# Reshaping a nanobody interface with TtgR

The target was the HTH-type transcriptional regulator TtgR.

Target sequence: MPRLTRAESQARTREQLIAGAKDLFLREGYTATSLEKVADEAGYSKGAVYSNFRNKDELCLAVLDAIHAEQAEQLSASLDGVTELDAMFEAFQRWAERSIGDQAWTALEVEFATNVRRDPRLRDELAIRDKAIRDTITGVLAKHTEEYGIKLPMPAEDCATALLSLGIGLGVQRAIDPSIPVGVLTEVMRMFAGRS

Starting nanobody, numbered sequentially rather than by an antibody scheme: QVQLAESGGGLVQAGGSLRLSCAASGRTSSTRTTGWFRQAPGKERDFVAGIFSSSGSTYYADSVKGRFTITRDNYKNTLYLQMDSLKPEDTAVYYCKGLIRDQERYTYGFVWGQGTLVTVSS

Predicted starting complex, target first:
């Protein structure tokens, strides 16, 4: 078994700290979580945590990044082997039913975003991440509209903004009231594609 | 920046077995190797098998279910495909797929290996 380099060992430590922090943030929320609690939960020294993360906000950003990567992987998997547009909408809806409105994740996102208003650097970090989601959606829309001959009702970037905004809004509502169906998001996607 | 390399392909008789592996190199911390696809001559690339990085849950195309097994070494970020009870219809170039996050733009995209040929003779 090959030995880890120093960089690989530190990357593994960082990943383990993020995993421990994720569990803690999701259970207890942003405010109740401290770097010290994360160190204790993950089984690392306080020094190991501070060498990887300057503060709680940097760690929370990394946790949110890890959650988003997991969701991107799950959405990608739900689309593996899907070759028809209607089947794609159905696969997306199944992913959305599982993912949009998760109470712990939604609460963490809202609590952290509220903190952002006080720190311009954090606001910029979140804005970059939101733009990346919109850019990803825009690229998917552009590819599929060309492939299927779809004429969008707005520029692809504006459609992406509308879809992301609807998804976020549904998430907040569903975290409070899980009986609200996610299907309205998929119906808007069908309307954008000229289908219903 | 990330490269995926498949190995383990070759010629095998029907009913035989092969094991494919996919190694990631480069900046692998931003990449999750997620699945196997195949492309038969003159056909489009088809999904074969996938695995979730965090849960280890697996999923398969109907045509290979019960015959193929996907596994992943999360520590090495190495993906494996055990192929048993091979049929001539399994003849294809096999590709591994990774999900990559751009480190500067934070956008998601896919990375593909160069492929490894599997030929199953009747």
């Amino acid at each position: 078994m090959p030995r880890l380099t120093r960089a690989e060992s530190q990357a593994r430590t960082r990943e383990q700290l993020i995993a421990g922090a994720k569990d803690l943030f999701l259970r207890e929320g942003y405010t109740a979580t401290s770097l010290e609690k994360v160190a204790d939960e993950a089984g690392y020294s306080k020094g190991a945590v501070y060498s990887n993360f300057r503060n709680k906000d940097e760690l929370c950003l990394a946790v949110l990044d890890a959650i988003h990567a997991e969701q991107a992987e799950q959405l990608s998997a739900s689309l593996d082997g899907v070759t028809e547009l209607d089947a794609m909408f159905e696969a997306f809806q199944r992913w959305a039913e599982r993912s949009i409105g998760d109470q712990a994740w939604t609460a963490l996102e809202v609590e952290f975003a509220t903190n952002v208003r006080r720190d311009p650097r954090l606001r910029d970090e979140l804005a970059i991440r939101d733009k990346a989601i919109r850019d990803t959606i825009t690229g998917v829309l552009a590819k599929h509209t060309e492939e299927y001959g779809i004429k969008l009702p707005m520029p692809a970037e504006d459609c992406a903004t509308a879809l992301l905004s609807l998804g976020i809004g549904l998430g907040v509502q569903r975290a409070i009231d899980p009986s609200i169906p996610v299907g309205v998001l998929t119906e808007v996607m069908r309307m954008f594609a000229g289908r219903s | 920046q990330v490269q995926l390399a498949e190995s383990g392909g070759g010629l095998v008789q029907a009913g035989g077995s092969l094991r494919l592996s996919c190694a990631a190199s480069g900046r692998t911390s931003s990449t999750r190797t997620t699945g196997w696809f195949r492309q038969a001559p003159g056909k489009e690339r088809d999904f074969v098998a996938g695995i979730f990085s965090s849960s280890g849950s697996t999923y398969y195309a109907d045509s290979v279910k019960g015959r193929f097994t996907i596994t992943r070494d999360n520590y090495k970020n190495t993906l494996y495909l055990q192929m048993d009870s091979l049929k001539p219809e399994d003849t294809a170039v096999y590709y591994c797929k990774g999900l990559i996050r751009d480190q500067e733009r934070y956008t998601y995209g896919f990375v593909w290996g160069q492929g490894t040929l599997v030929t199953v003779s009747s």

Every structure and effect described here was computed, and none was measured.

## The CDR loops over the target's Asp65 to Ala77 helix

The first variant had tyrosine in place of Thr34, lysine in place of Ser54 and tryptophan in place of Leu99, and predicted affinity fell sharply. Binder Thr34 in CDR1 and Leu99 in CDR3 had both rested against target Glu73, which Ser54 in CDR2 grazed. The variant could not be placed reliably, perhaps because two large rings crowded the same spot.

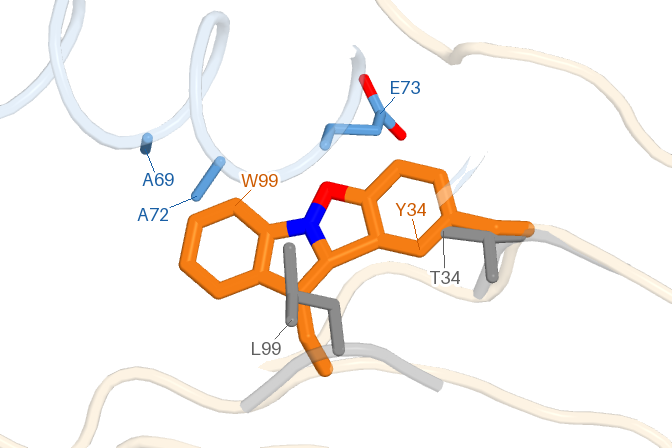
Tryptophan at 99 and tyrosine at 34 overlaid on the earlier pose, with old side chains gray, new ones orange, and target Ala69, Ala72 and Glu73 blue. Dashes in these pictures mark polar contacts in a single prediction; the text follows the consensus of the predictions, so the two can differ.

With histidine in place of Phe52, valine in place of Ile100 and leucine in place of Arg101, the modelled interface improved, making this the baseline. In CDR3, Arg101 had formed a salt bridge with target Asp65 but sat near target Arg129; leucine leaned on target Ala69 instead. Relief of charge repulsion may have outweighed the loss of that bridge and of the old phenylalanine's packing with target Glu73, Gln74 and Ala77, although no substitution was isolated. Position 100 made no lasting contact either way.

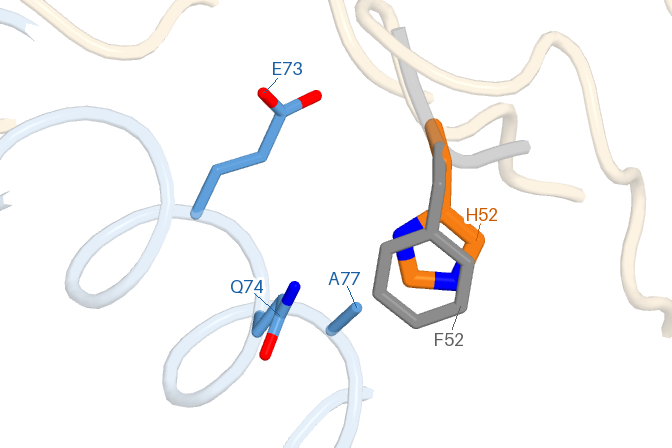
Histidine in place of Phe52, beside target Glu73, Gln74 and Ala77.

Phenylalanine in place of Tyr108 sent computed binding down steeply. This CDR3 ring stayed against target Thr136 but exchanged Ala132 for Ala72, and binder Gln103 lost target Asp65. Only a hydroxyl had been removed, which suggests that it helped position this version of the loop.

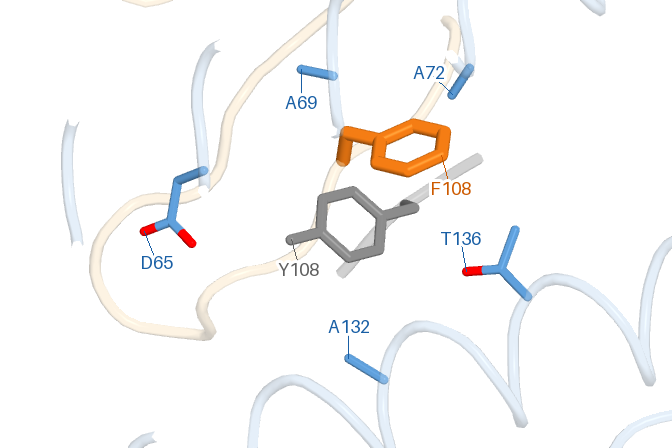
Phenylalanine in place of Tyr108, with target Ala72, Ala132 and Thr136.

Next came glutamine in place of Ser53, proline in place of Ser54 and phenylalanine in place of Leu99, and the modelled interaction got weaker. The pose shifted, and binder Phe99 spread across target Ala69, Ala72 and Glu73. However, position 53 traded its hydrogen bonds with target Glu73 for a backbone bond to Gln74, possibly costing more than the added packing returned.

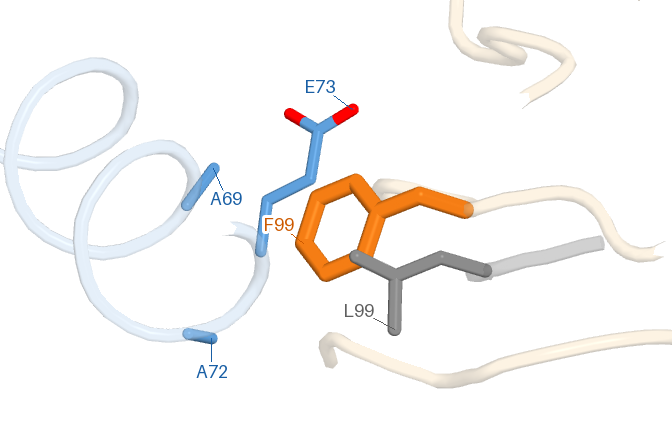
Phenylalanine in place of Leu99, near target Ala69, Ala72 and Glu73.

Isoleucine in place of Thr31 was expected to reduce affinity. Neither side chain at this CDR1 position held a steady target contact, so the local contacts offered no explanation. Farther away, CDR3 lost its packing with target Asp65 and Ala132 while gaining other contacts.

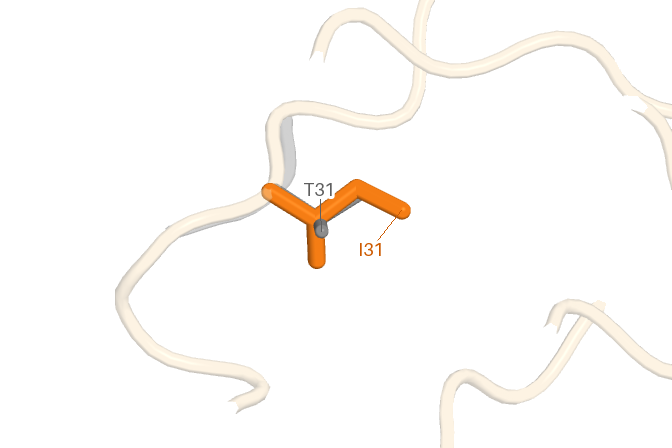
Isoleucine in place of Thr31, with no target residue close enough to draw.

Histidine in place of Ser53, tryptophan in place of Leu99 and threonine in place of Gln103 made the modelled interface deteriorate badly. No dependable pose remained. Binder Ser53 and Leu99 had both engaged target Glu73, while Gln103 had touched target Asp65. Excess bulk around the glutamate was again a plausible cause.

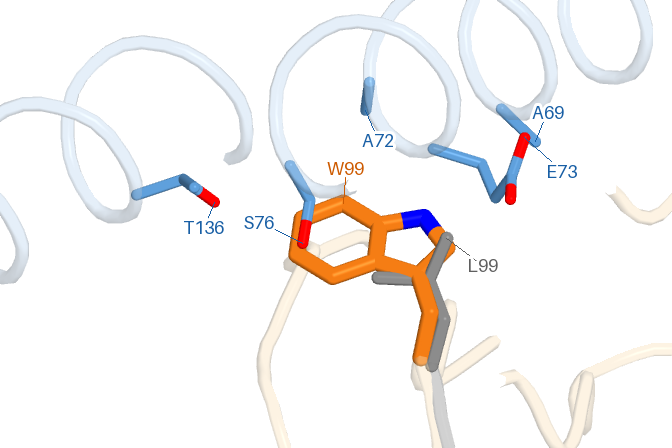
Tryptophan in place of Leu99, with target Ala72, Glu73 and Ser76.

## CDR1 and CDR2 at the target's Glu73 and Asp80

Predicted affinity fell heavily with leucine in place of Arg32, lysine in place of Tyr59 and asparagine in place of Tyr108. In the baseline, Arg32 formed a salt bridge with target Glu73, while Tyr59 lay against target Ala77 and hydrogen-bonded to Asp80. The variant removed that arginine and two interface rings together, and its placement became uncertain.

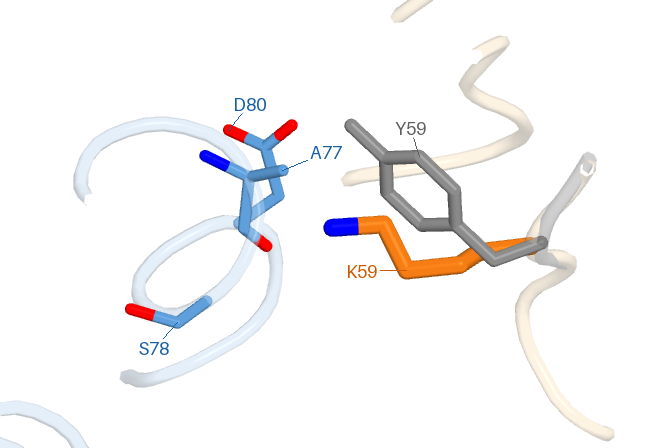
Lysine in place of Tyr59, overlaid on the earlier pose near target Ala77 and Asp80.

A variant with tyrosine in place of Arg32, asparagine in place of Ser54 and phenylalanine in place of Tyr59 had a much weaker modelled interaction and no trustworthy pose. Binder Ser54 had lacked a steady contact, so the likelier costs were the charge facing target Glu73 and the hydroxyl facing target Asp80.

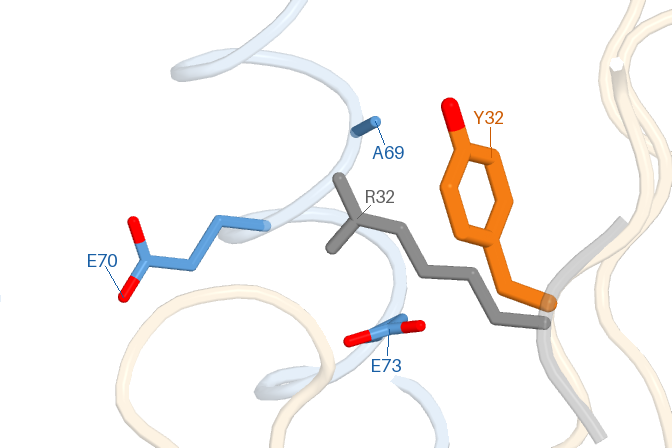
Tyrosine in place of Arg32, beside target Ala69, Glu70 and Glu73.

Tryptophan in place of Arg32, lysine in place of Ser53 and lysine in place of Tyr59 drove computed binding far down, leaving the pose unresolved. Lysines might seem suited to target Glu73 and Asp80, but positive charge apparently could not replace the geometry of the original salt bridge and hydrogen bonds.

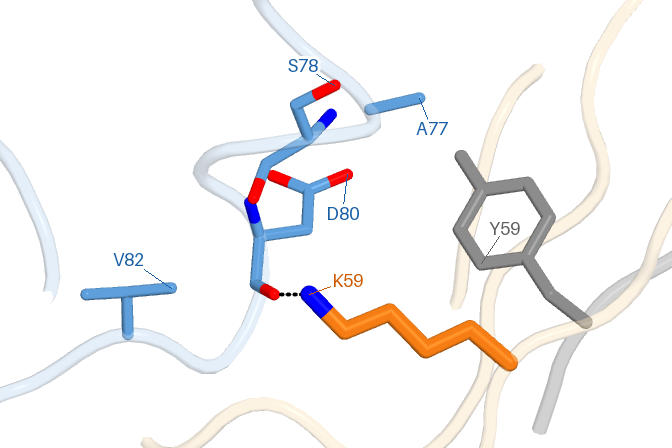
Lysine in place of Tyr59, with target Ala77, Asp80 and Val82.

Proline in place of Arg32, alone, was expected to reduce affinity greatly. The salt bridge with target Glu73 gave way to a glancing touch, and CDR3 lost contacts with target Asp65, Ala69 and Ala132. This supported a role for the arginine's charge, though proline may also have distorted the backbone.

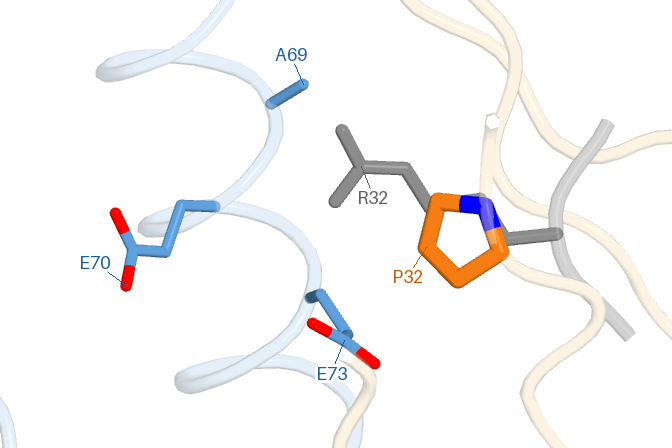
Proline in place of Arg32, near target Ala69, Glu70 and Glu73.

## CDR3 and its neighbors across both target helices

With histidine in place of Leu101, tyrosine in place of Gln103 and glutamate in place of Tyr106, the modelled interface deteriorated severely and no credible pose emerged. Binder Tyr106 had hydrogen-bonded to target Glu125 and lain along Ile128 and Arg129. Glutamate may have been repelled by the target's Glu125, while the other substitutions altered the partners of target Ala69 and Asp65.

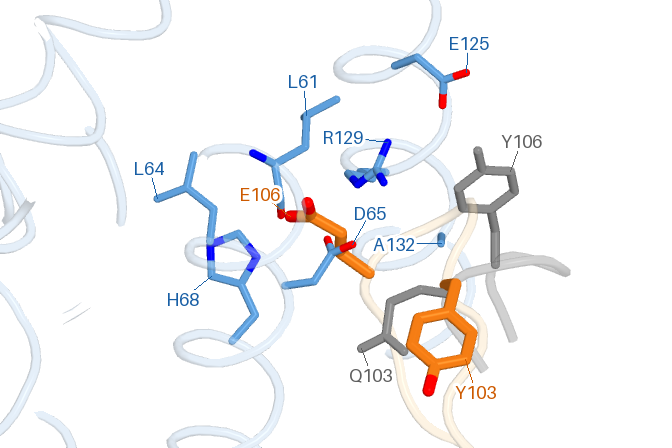
Glutamate at 106 and tyrosine at 103, overlaid on the earlier pose near target Asp65, Glu125 and Arg129.

Threonine in place of His52, serine in place of Tyr59 and isoleucine in place of Tyr108 caused a large fall in predicted affinity. The complex could not be modelled with confidence. Binder His52 had only brushed the target, so losing the rings against target Asp80 and Ala132 probably mattered more.

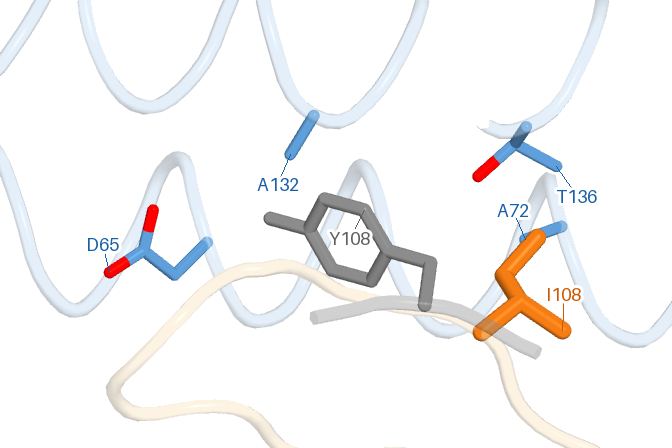
Isoleucine in place of Tyr108, with target Ala72, Ala132 and Thr136.

Leucine in place of His52, glycine in place of Tyr106 and phenylalanine in place of Tyr108 sent computed binding up, and all three joined the baseline. In a shifted pose, binder Leu52 met target Ala77, and Phe108 settled on target His68, Ala69 and Ala72. Glycine gave up the hydrogen bond to target Glu125. Phenylalanine at 108 had been very costly alone, so context mattered: glycine may have freed the loop to reposition the ring, or leucine may have supplied better packing.

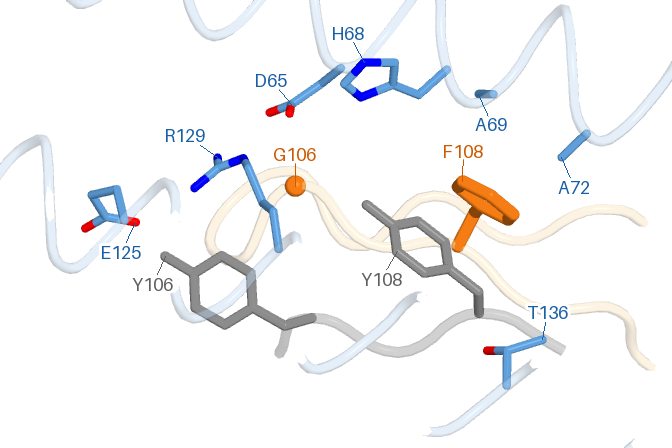
Phenylalanine at 108 and glycine at 106, with target His68, Ala69, Ala72 and Arg129.

The modelled interaction got far weaker with isoleucine in place of Tyr59, threonine in place of Lys97 and leucine in place of Phe108. Binder Lys97 had made a salt bridge with target Asp80 and a hydrogen bond to Ser76. Removing both polar partners of that aspartate, plus the ring at 108, could explain why no reliable pose was found.

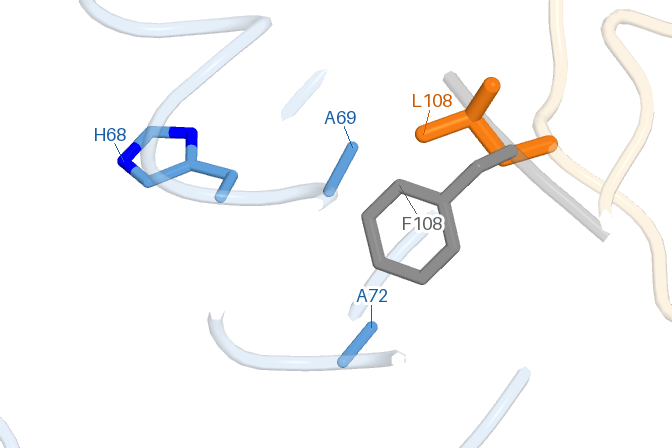
Leucine in place of Phe108, overlaid on the earlier pose beside target His68, Ala69 and Ala72.

Phenylalanine in place of Tyr59, valine in place of Leu99 and serine in place of Gly106 were together expected to reduce affinity drastically, and the pose was left in doubt. Although modest individually, they removed the hydroxyl facing target Asp80, shortened a side chain touching target Ala69 and possibly restricted CDR3. Their effects could not be separated.

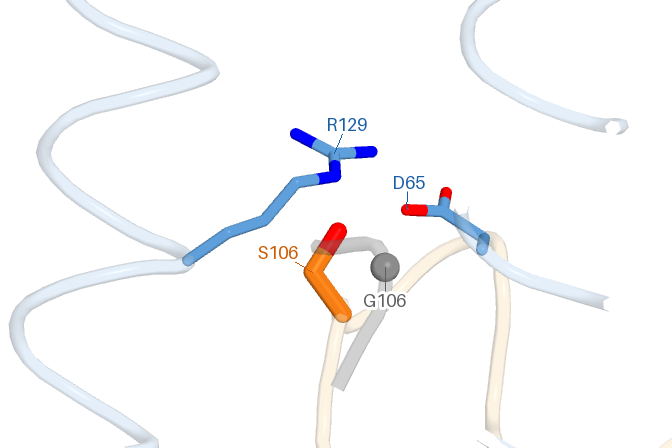
Serine in place of Gly106, overlaid on the earlier pose near target Asp65 and Arg129.

With leucine in place of Ser53, predicted affinity fell. The backbone hydrogen bond to target Glu73 survived, but the side-chain bond became simple packing, and binder Thr34 lost touch with the same glutamate. A small hydroxyl seemed to suit this carboxylate better than a hydrocarbon did.

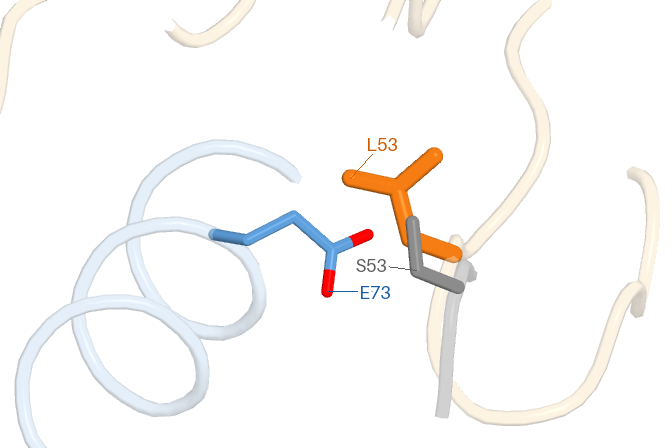
Leucine in place of Ser53, beside target Glu73.

Threonine in place of Ser29, tyrosine in place of Leu101 and asparagine in place of Gly106 brought computed binding down sharply. Yet contacts grew: binder Thr29 met target Ala11, Tyr101 hydrogen-bonded to target Asp65, and Asn106 reached target Ile128 and Arg129. These gains did not explain the result; loop strain or the cost of burying polar groups might.

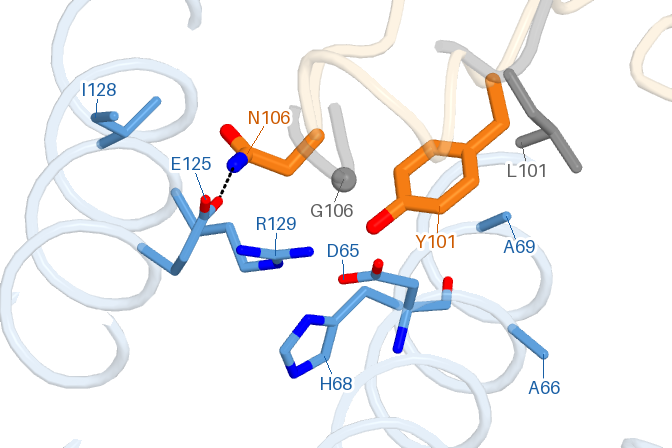
Tyrosine at 101 and asparagine at 106, with target Asp65, Ile128 and Arg129.

Isoleucine in place of Phe110 made the modelled interaction stronger and was kept. This CDR3 position lost its contact with target Ser76, but the pose shifted, bringing binder Arg32, Phe37 and Ser54 against target Ala69, Asp80 and Glu70, respectively. Binder Phe108 left target His68, Ala69 and Ala72 for Ala132 and Ile133. The smaller side chain probably helped indirectly, by letting the nanobody reseat.

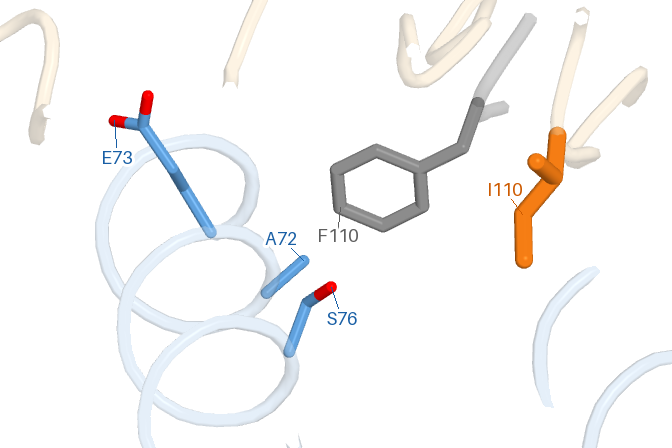
Isoleucine in place of Phe110, near target Ala72, Glu73 and Ser76.

## The whole interface

That last variant was the best overall, with predicted affinity far above the starting nanobody's. It carried Leu52, Val100, Leu101, Gly106, Phe108 and Ile110.

Final sequence: QVQLAESGGGLVQAGGSLRLSCAASGRTSSTRTTGWFRQAPGKERDFVAGILSSSGSTYYADSVKGRFTITRDNYKNTLYLQMDSLKPEDTAVYYCKGLVLDQERGTFGIVWGQGTLVTVSS

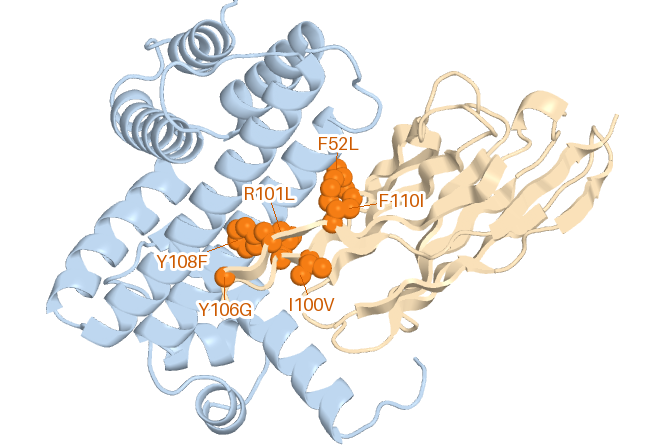
The final complex, with the target pale blue, the binder pale orange and side chains that differ from the start as orange spheres.

The predictions favored well-placed polar partners for two target acids. Target Glu73 took a salt bridge from binder Arg32 and hydrogen bonds from the small Ser53, both positions supported by single substitutions. Target Asp80 paired with binder Tyr59 and Lys97, which were only changed in combinations. Framework Phe37 and Phe47 also lay against that aspartate, and framework Tyr75 met target Pro2 and Arg12, but these were never varied.

Along the target's Ala69 to Gln74 stretch, the models favored medium-sized hydrophobic side chains, namely leucines at binder positions 52, 99 and 101. Binder Gln103 reached the backbone of target Asp65. An aromatic ring at 108 was retained throughout, with phenylalanine favored only alongside Leu52 and Gly106, and isoleucine was preferred to phenylalanine at 110.

The predictions argued against crowding target Glu73 with large rings, swapping hydrogen-bonding residues for lysines merely because the surface is acidic, and, more tentatively, placing like charges near target Glu125 or Arg129. Extra contacts alone did not ensure stronger computed binding.